Scientist: The target is alpha-D-glucose-1-phosphate phosphatase YihX from Rhodanobacteraceae.

Target sequence: MAPCARRVLAEVTLRCLLFDLDEVLVDYDRSVRVSHLAHAIGCASEAVQEAIYGSGIEDAADSGMLTAASYLDALSAHLARTVTVDAWTAARRAATQVRGDVLGLATALATRVTVAILTNNGVLMAEQLPRIVPALFPLFEGRAFASAQFSARKPQAQVYTRCLDRLGVPANATLFVDDNRDNVDGAREAGLVAHHYRDLTGLKTALANFSLI

Starting minibinder: DDDRDRRRERARERDRRKREEGDDGKAEVMREFKIDFLKDLAKTMLRRDRAGKMSDAHRRRALRFLSAEIAKL

Folding the sequences together gives this model.
């Protein structure tokens, strides 16, 4: 009985690596984002922190309830300040640093499998990602997805299945990599193979188990 | 504080219900939470307006936003 479960995993030929963005491919510093935006629009950092992390606006955006324009309108309404695309993008860029070692691994594997991103984010993030993390491109061009694009978010099954339908790859040949345990569990429940990311060494071990490295 | 805690709890309940329901039920859950989101935002705007912290331009922009999102419901 135990060999059957291991045999299934060992016999899977992976066709896709689906990466989380924040805390997998990039470091993300929320306090830098908050302070940068507060300075740009001329208000208190506490107000920006509440608008982004305490108001429900980001959750609504991540779930596909808001367009890029209406998301900025919601932030502007909450703050009673105009939040432009440029100010928003600059704050997110200032808060975001690519992990060159993980990106390097994804780049090497892209010659053998499809590599893609699935991140719990709104439409504006997907649109601005080339400005926020240019190092991800062209590798992830057309393959960097925000949850909002699927009107769902991790760990909901639909976000994974709709993403894979867009990519044209089967769930059981996709390794999903995310630092959040709930998102990993959700992917497994949706039929994906998944790895709970903690560090590069652990990721390399998982990839070696699938004979990808 | 209490408002953040209530919002977090509603978000967790919404996510749990979405995982447990079929497609028709998930659409209704999302509609309910969008209504709650718009109510919370409107309360914040009214509070700022009553405190004199909202210019005429920002008030008009906020009202146009709320009207447009309600119309999509």
């Amino acid at each position: 009985m135990a060999p059957c479960a291991r045999r299934v995993l060992a016999e899977v030929t992976l066709r896709c690596l689906l990466f989380d963005l924040d805390e997998v491919l990039v470091d993300y510093d929320r306090s830098v984002r908050v302070s940068h935006l507060a300075h740009a629009i001329g208000c208190a950092s506490e107000a920006v922190q509440e608008a982004i992390y305490g108001s429900g606006i980001e959750d609504a955006a991540d779930s596909g309830m808001l367009t890029a324009a209406s998301y900025l309108d919601a932030l502007s309404a909450h703050l009673a300040r105009t939040v432009t695309v440029d100010a928003w993008t600059a704050a997110r860029r200032a808060a975001t640093q690519v992990r060159g070692d993980v990106l390097g691994l994804a780049t090497a594997l892209a010659t053998r499998v499809t590599v893609a991103i699935l991140t719990n984010n709104g439409v504006l993030m997907a649109e601005q990602l080339p400005r926020i993390v240019p190092a991800l491109f062209p590798l992830f061009e057309g393959r960097a997805f925000a949850s909002a694009q699927f009107s769902a978010r991790k760990p909901q099954a639909q976000v994974y299945t709709r993403c894979l339908d867009r990519l044209g790859v089967p769930a059981n040949a996709t390794l999903f990599v995310d630092d959040n345990r709930d998102n990993v569990d959700g992917a497994r429940e949706a039929g994906l193979v998944a790895h709970h990311y903690r560090d590069l060494t652990g990721l390399k071990t998982a990839l070696a188990n699938f004979s990808l490295i | 504080d209490d408002d953040r805690d209530r919002r977090r709890e509603r978000a967790r309940e919404r996510d749990r219900r979405k995982r447990e329901e079929g497609d028709d039920g998930k659409a209704e859950v999302m509609r309910e939470f969008k209504i709650d989101f718009l109510k919370d935002l409107a309360k914040t705007m009214l509070r700022r307006d009553r405190a004199g912290k909202m210019s005429d331009a920002h008030r008009r922009r906020a009202l146009r936003f709320l009207s447009a999102e309600i119309a999509k419901l």

All structures and effects here are computed, not measured by experiment.

The first step is K to D at binder position 26. What happens?

Colleague: K26, in helix 2, rests against the target's Q158. The variant is a better predicted binder and becomes the parent. D26 forms a salt bridge with target R162, as does the binder's D23. Other contacts shift too, but the likely reason is that a carboxylate suits the nearby arginine better than another positive charge.

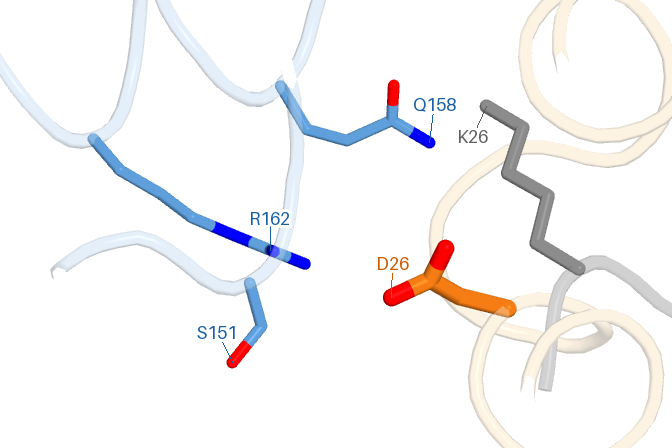
K to D at position 26, with the old side chain gray, the new one orange, and target residues S151, Q158 and R162 blue. Here and below, any dashes link polar atoms that lie close in one sampled model; some don't hold up in repeat predictions, and the text doesn't count them.

Scientist: What about F to T at position 37?

Colleague: F37, in helix 2, lies against the target's G56, I57, A60 and L66. Predicted binding is far weaker, so F37 stays. The variant cannot be placed reliably on the target. Threonine is probably too small and polar to cover this hydrophobic patch.

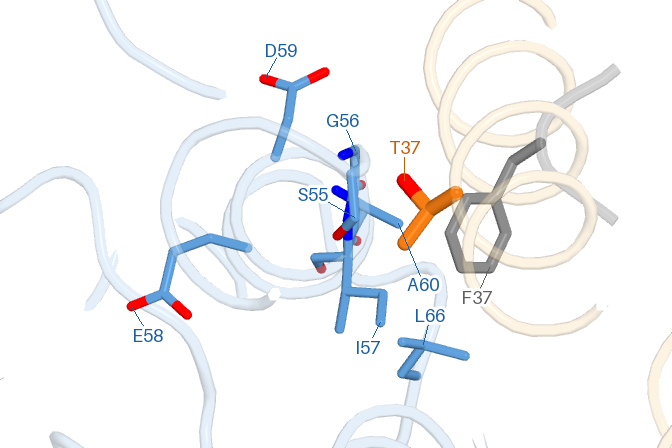
F to T at position 37, laid onto the parent's pose near target G56, I57, A60 and L66.

Scientist: And R to Y at position 61, in helix 3?

Colleague: R61 touches target S76 and hydrogen-bonds to T82. The substitution is predicted to be very damaging and is dropped. No dependable binding arrangement emerges, so I can only suggest that the large, rigid ring fits poorly here.

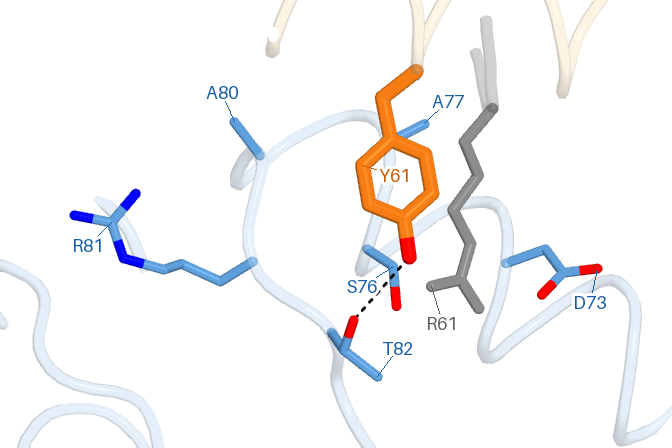
R to Y at position 61, with target S76, A77 and T82.

Scientist: How does M to F at position 30 fare?

Colleague: M30, in helix 2, contacts the target's S63 and M65. The variant underperforms in silico, so methionine stays. F30 keeps M65 but trades S63 for G64, and binder M45 loses contact with target H78. A flexible chain may follow this loop better than a ring does.

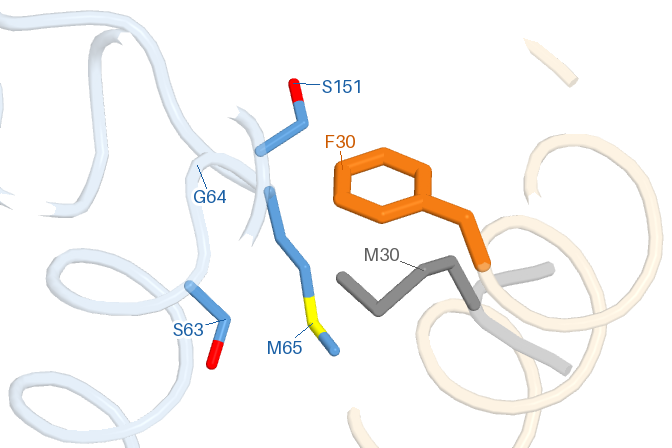
M to F at position 30, with target S63, G64, M65 and S151.

Scientist: What does D to V at position 15 do?

Colleague: D15, in helix 1, hydrogen-bonds to target Q156. The predicted effect is strongly negative, and the parent stands. The variant has no trustworthy modelled placement. Valine's side chain cannot hydrogen-bond and removes a negative charge from an arginine-rich helix, and either might contribute.

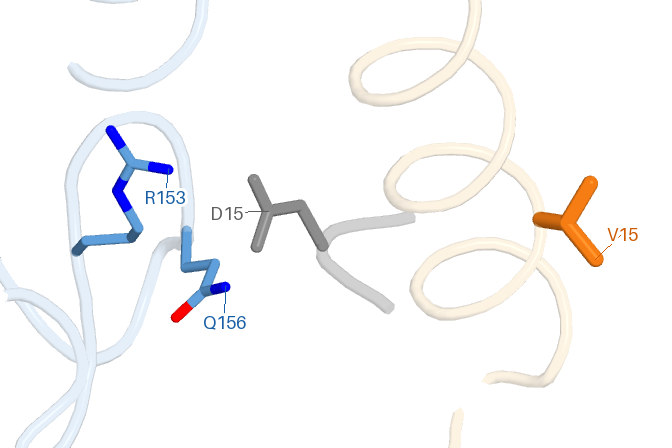
D to V at position 15, laid onto the parent's pose near target R153 and Q156.

Scientist: Next is F to N at position 33.

Colleague: F33, in helix 2, only grazes target M65. Predicted binding is much stronger, and N33 joins D26 in the parent. N33 sits against M65, binder M30 reaches target S151, and binder R4 replaces R7 in bonding to the backbone of target G54, while contacts with target S55 and S63 are lost. Removing a bulky, little-used ring may let the binder settle better, though the contacts do not fully explain so large a gain.

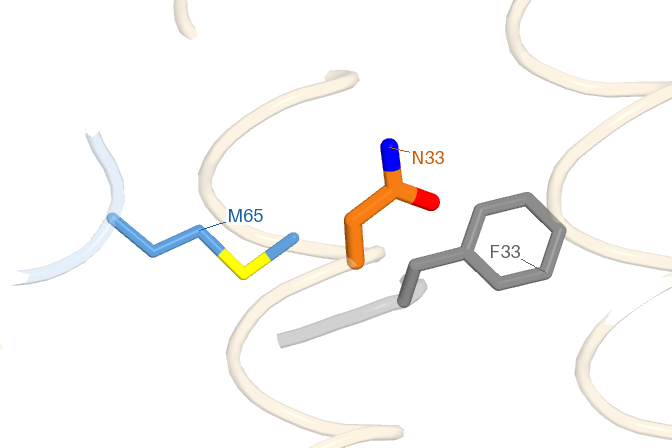
F to N at position 33, with target M65.

Scientist: What about K to R at position 18?

Colleague: K18, in helix 1, lies near the like-charged target R162. Predicted binding is essentially unchanged, and K18 stays. R18 merely brushes the target's Q156 and Q158, and binder R4 loses its bond to target G54. Both side chains are long and positive, so they probably serve about equally.

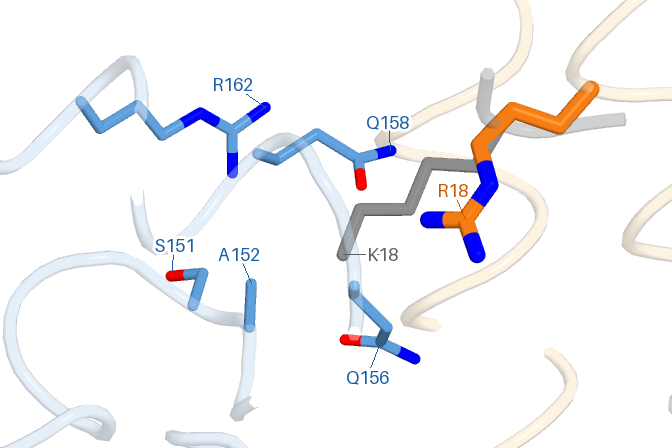
K to R at position 18, with target Q156, Q158 and R162.

Scientist: And E to N at position 69?

Colleague: E69, in helix 3, hydrogen-bonds to target S70. The variant is a far poorer predicted binder and is set aside. N69 makes only glancing contact with the target's L66 and S70. Asparagine is shorter and neutral, so it likely lacks the reach or charge that glutamate provides.

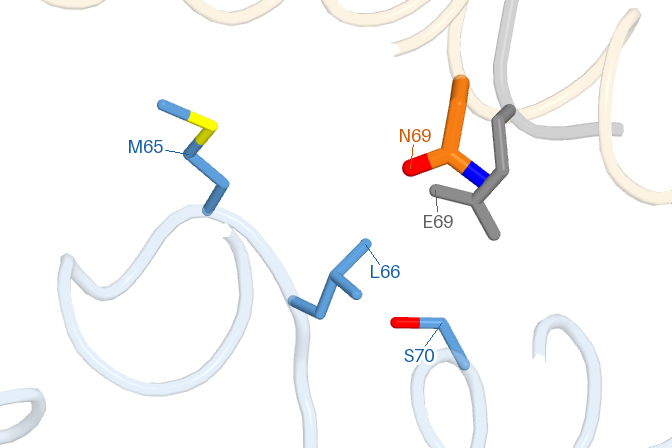
E to N at position 69, with target M65, L66 and S70.

Scientist: What follows from R to M at position 48?

Colleague: R48, in helix 2, hydrogen-bonds to both the backbone and side chain of target H78. The substitution is predicted to be tolerated, without gain, so R48 remains. M48 hardly reaches H78, and binder R4 loses its bond to target G54, but binder L41 now meets target I57 and binder M45 meets target A77. That nonpolar contact may offset the lost bonds.

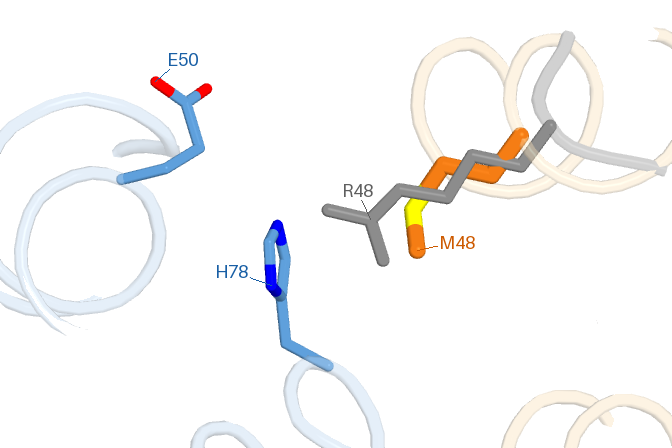
R to M at position 48, with target E50 and H78.

Scientist: How about R to K at position 61?

Colleague: In this parent, R61 touches target A77 and hydrogen-bonds to T82. The predicted effect is negative, so arginine stays. K61 lies along the target's S76 and A77 without a hydrogen bond, and binder H58 loses its bond to the A77 backbone. Positive charge alone seems insufficient here.

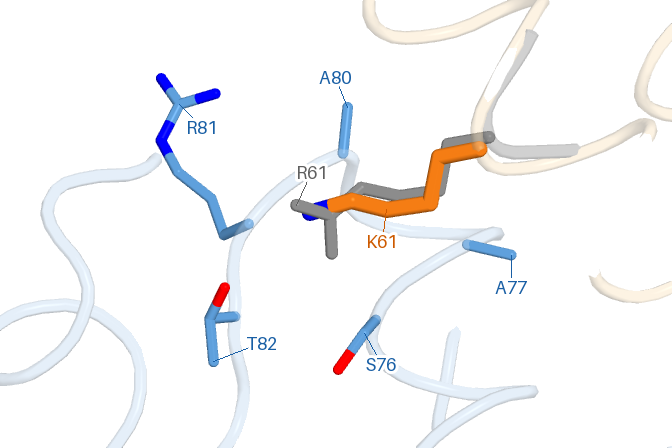
R to K at position 61, with target S76, A77 and T82.

Scientist: What happens with L to F at position 41?

Colleague: L41, in helix 2, makes only marginal contact with target H78. The variant outperforms the parent in silico, so F41 is carried forward with D26 and N33. The ring nestles against the target's I57, A74, A77 and H78. It probably fills a largely hydrophobic space that leucine leaves open.

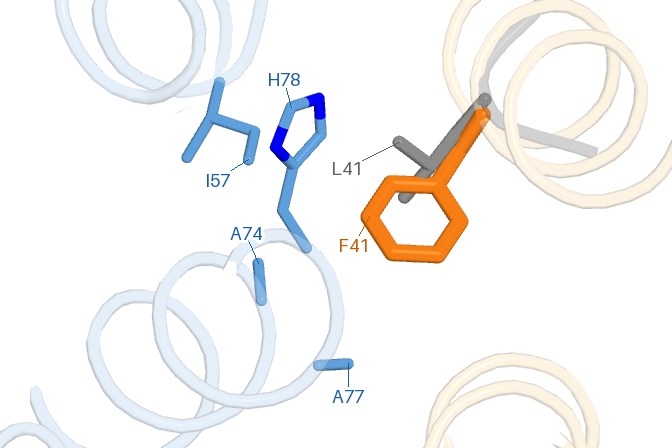
L to F at position 41, with target I57, A74, A77 and H78.

Scientist: And R to K at position 4?

Colleague: R4, in helix 1, forms a salt bridge with target E50 and a hydrogen bond to the G54 backbone. The predicted effect is neutral, and the parent is kept. K4 has no persistent target contact, and binder D15 loses its bond to target Q156. These links apparently add little, which also suggests that valine's cost at position 15 goes beyond a lost hydrogen bond.

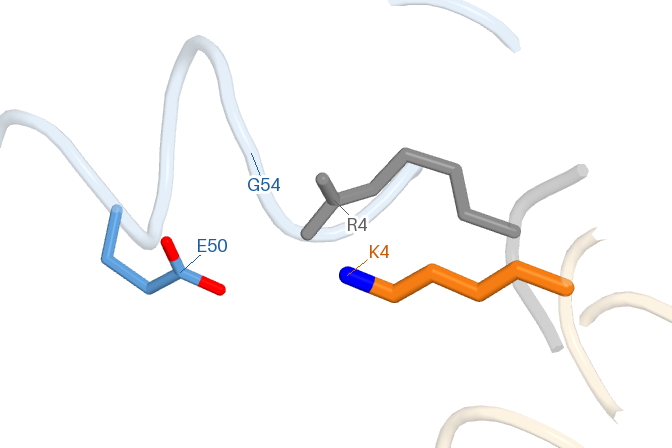
R to K at position 4, with target E50 and G54.

Scientist: What does R to H at position 61 give?

Colleague: R61 still contacts target A77 and bonds to T82. The variant performs about as well in silico, and R61 is retained. H61 rests on the target's S76 and A77 and hydrogen-bonds to D73. That bond may replace the one to T82, whereas lysine makes neither and tyrosine may be too bulky a ring.

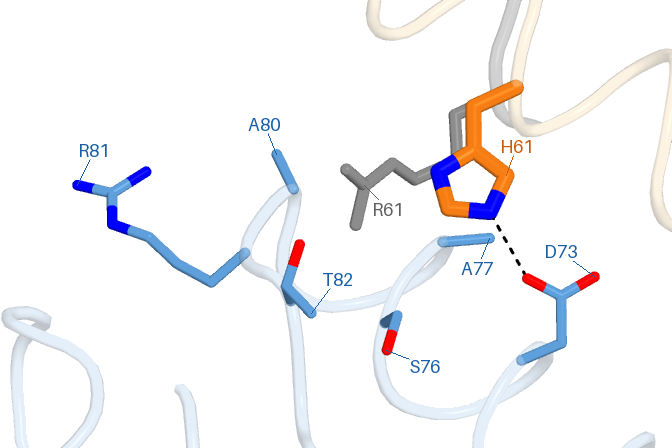
R to H at position 61, with target D73, S76, A77 and T82.

Scientist: How does K to Q at position 72 turn out?

Colleague: K72, in helix 3, hydrogen-bonds to target S70. Predicted binding is about the same, so the parent stands. Q72 makes no lasting contact, and binder R4 lets go of the target's E50 and G54. Position 72 is near the chain's end, where a mobile side chain's bond may be worth little.

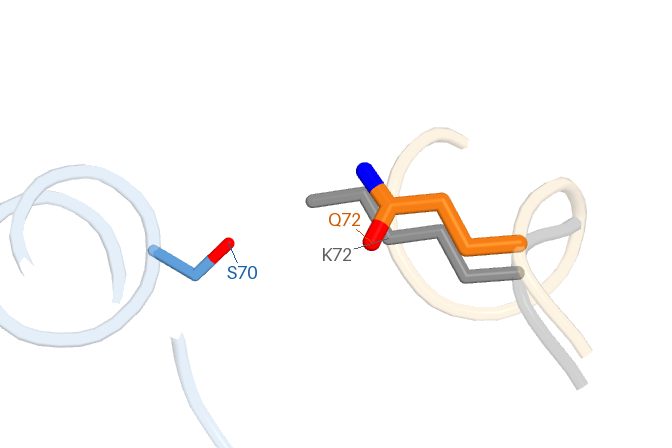
K to Q at position 72, with target S70.

Scientist: What about F to I at position 37?

Colleague: F37 covers the target's G56, I57, A60 and L66. The substitution is predicted to be severely damaging and is not kept. I37 holds G56 and A60 but misses I57 and L66. Binder F41 also loses target A74, and binder R4 its bond to target G54. Taken with threonine, this suggests that the patch needs the ring's breadth as well as hydrophobicity.

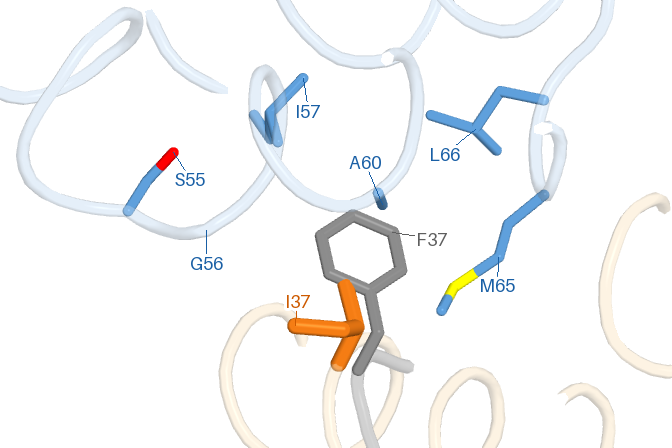
F to I at position 37, with target G56, I57, A60 and L66.

Scientist: Which design ranks highest overall?

Colleague: The one combining K to D at position 26, F to N at position 33 and L to F at position 41. It is a far better predicted binder than the start, and its interface is modelled with confidence.

Final sequence: DDDRDRRRERARERDRRKREEGDDGDAEVMRENKIDFLKDFAKTMLRRDRAGKMSDAHRRRALRFLSAEIAKL

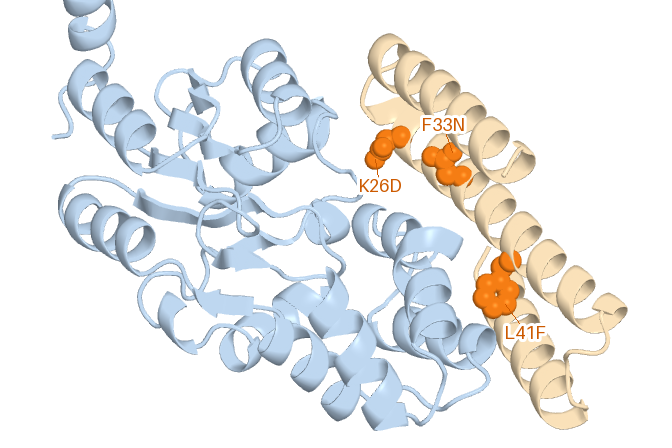
The whole final complex, with the target pale blue, the binder pale orange, and side chains that differ from the start as orange spheres.

Scientist: So what does this target want from a binder?

Colleague: The predictions favor phenylalanines at binder positions 37 and 41, covering the target's surface around I57, A60, L66, A74 and A77. Beside target M65 they prefer flexible methionine at 30 and small, polar asparagine at 33. They also favor acidic side chains at 26, 15 and 69, facing the target's R162, Q156 and S70 respectively, and arginine or histidine at 61, hydrogen-bonding to target T82 or D73. Positions 4, 18, 48 and 72 each tolerate the one substitution tried.

For predicted binding, the things to avoid are smaller, branched residues at 37, phenylalanine at 30 or 33, lysine at 26, lysine or tyrosine at 61, valine at 15 and asparagine at 69.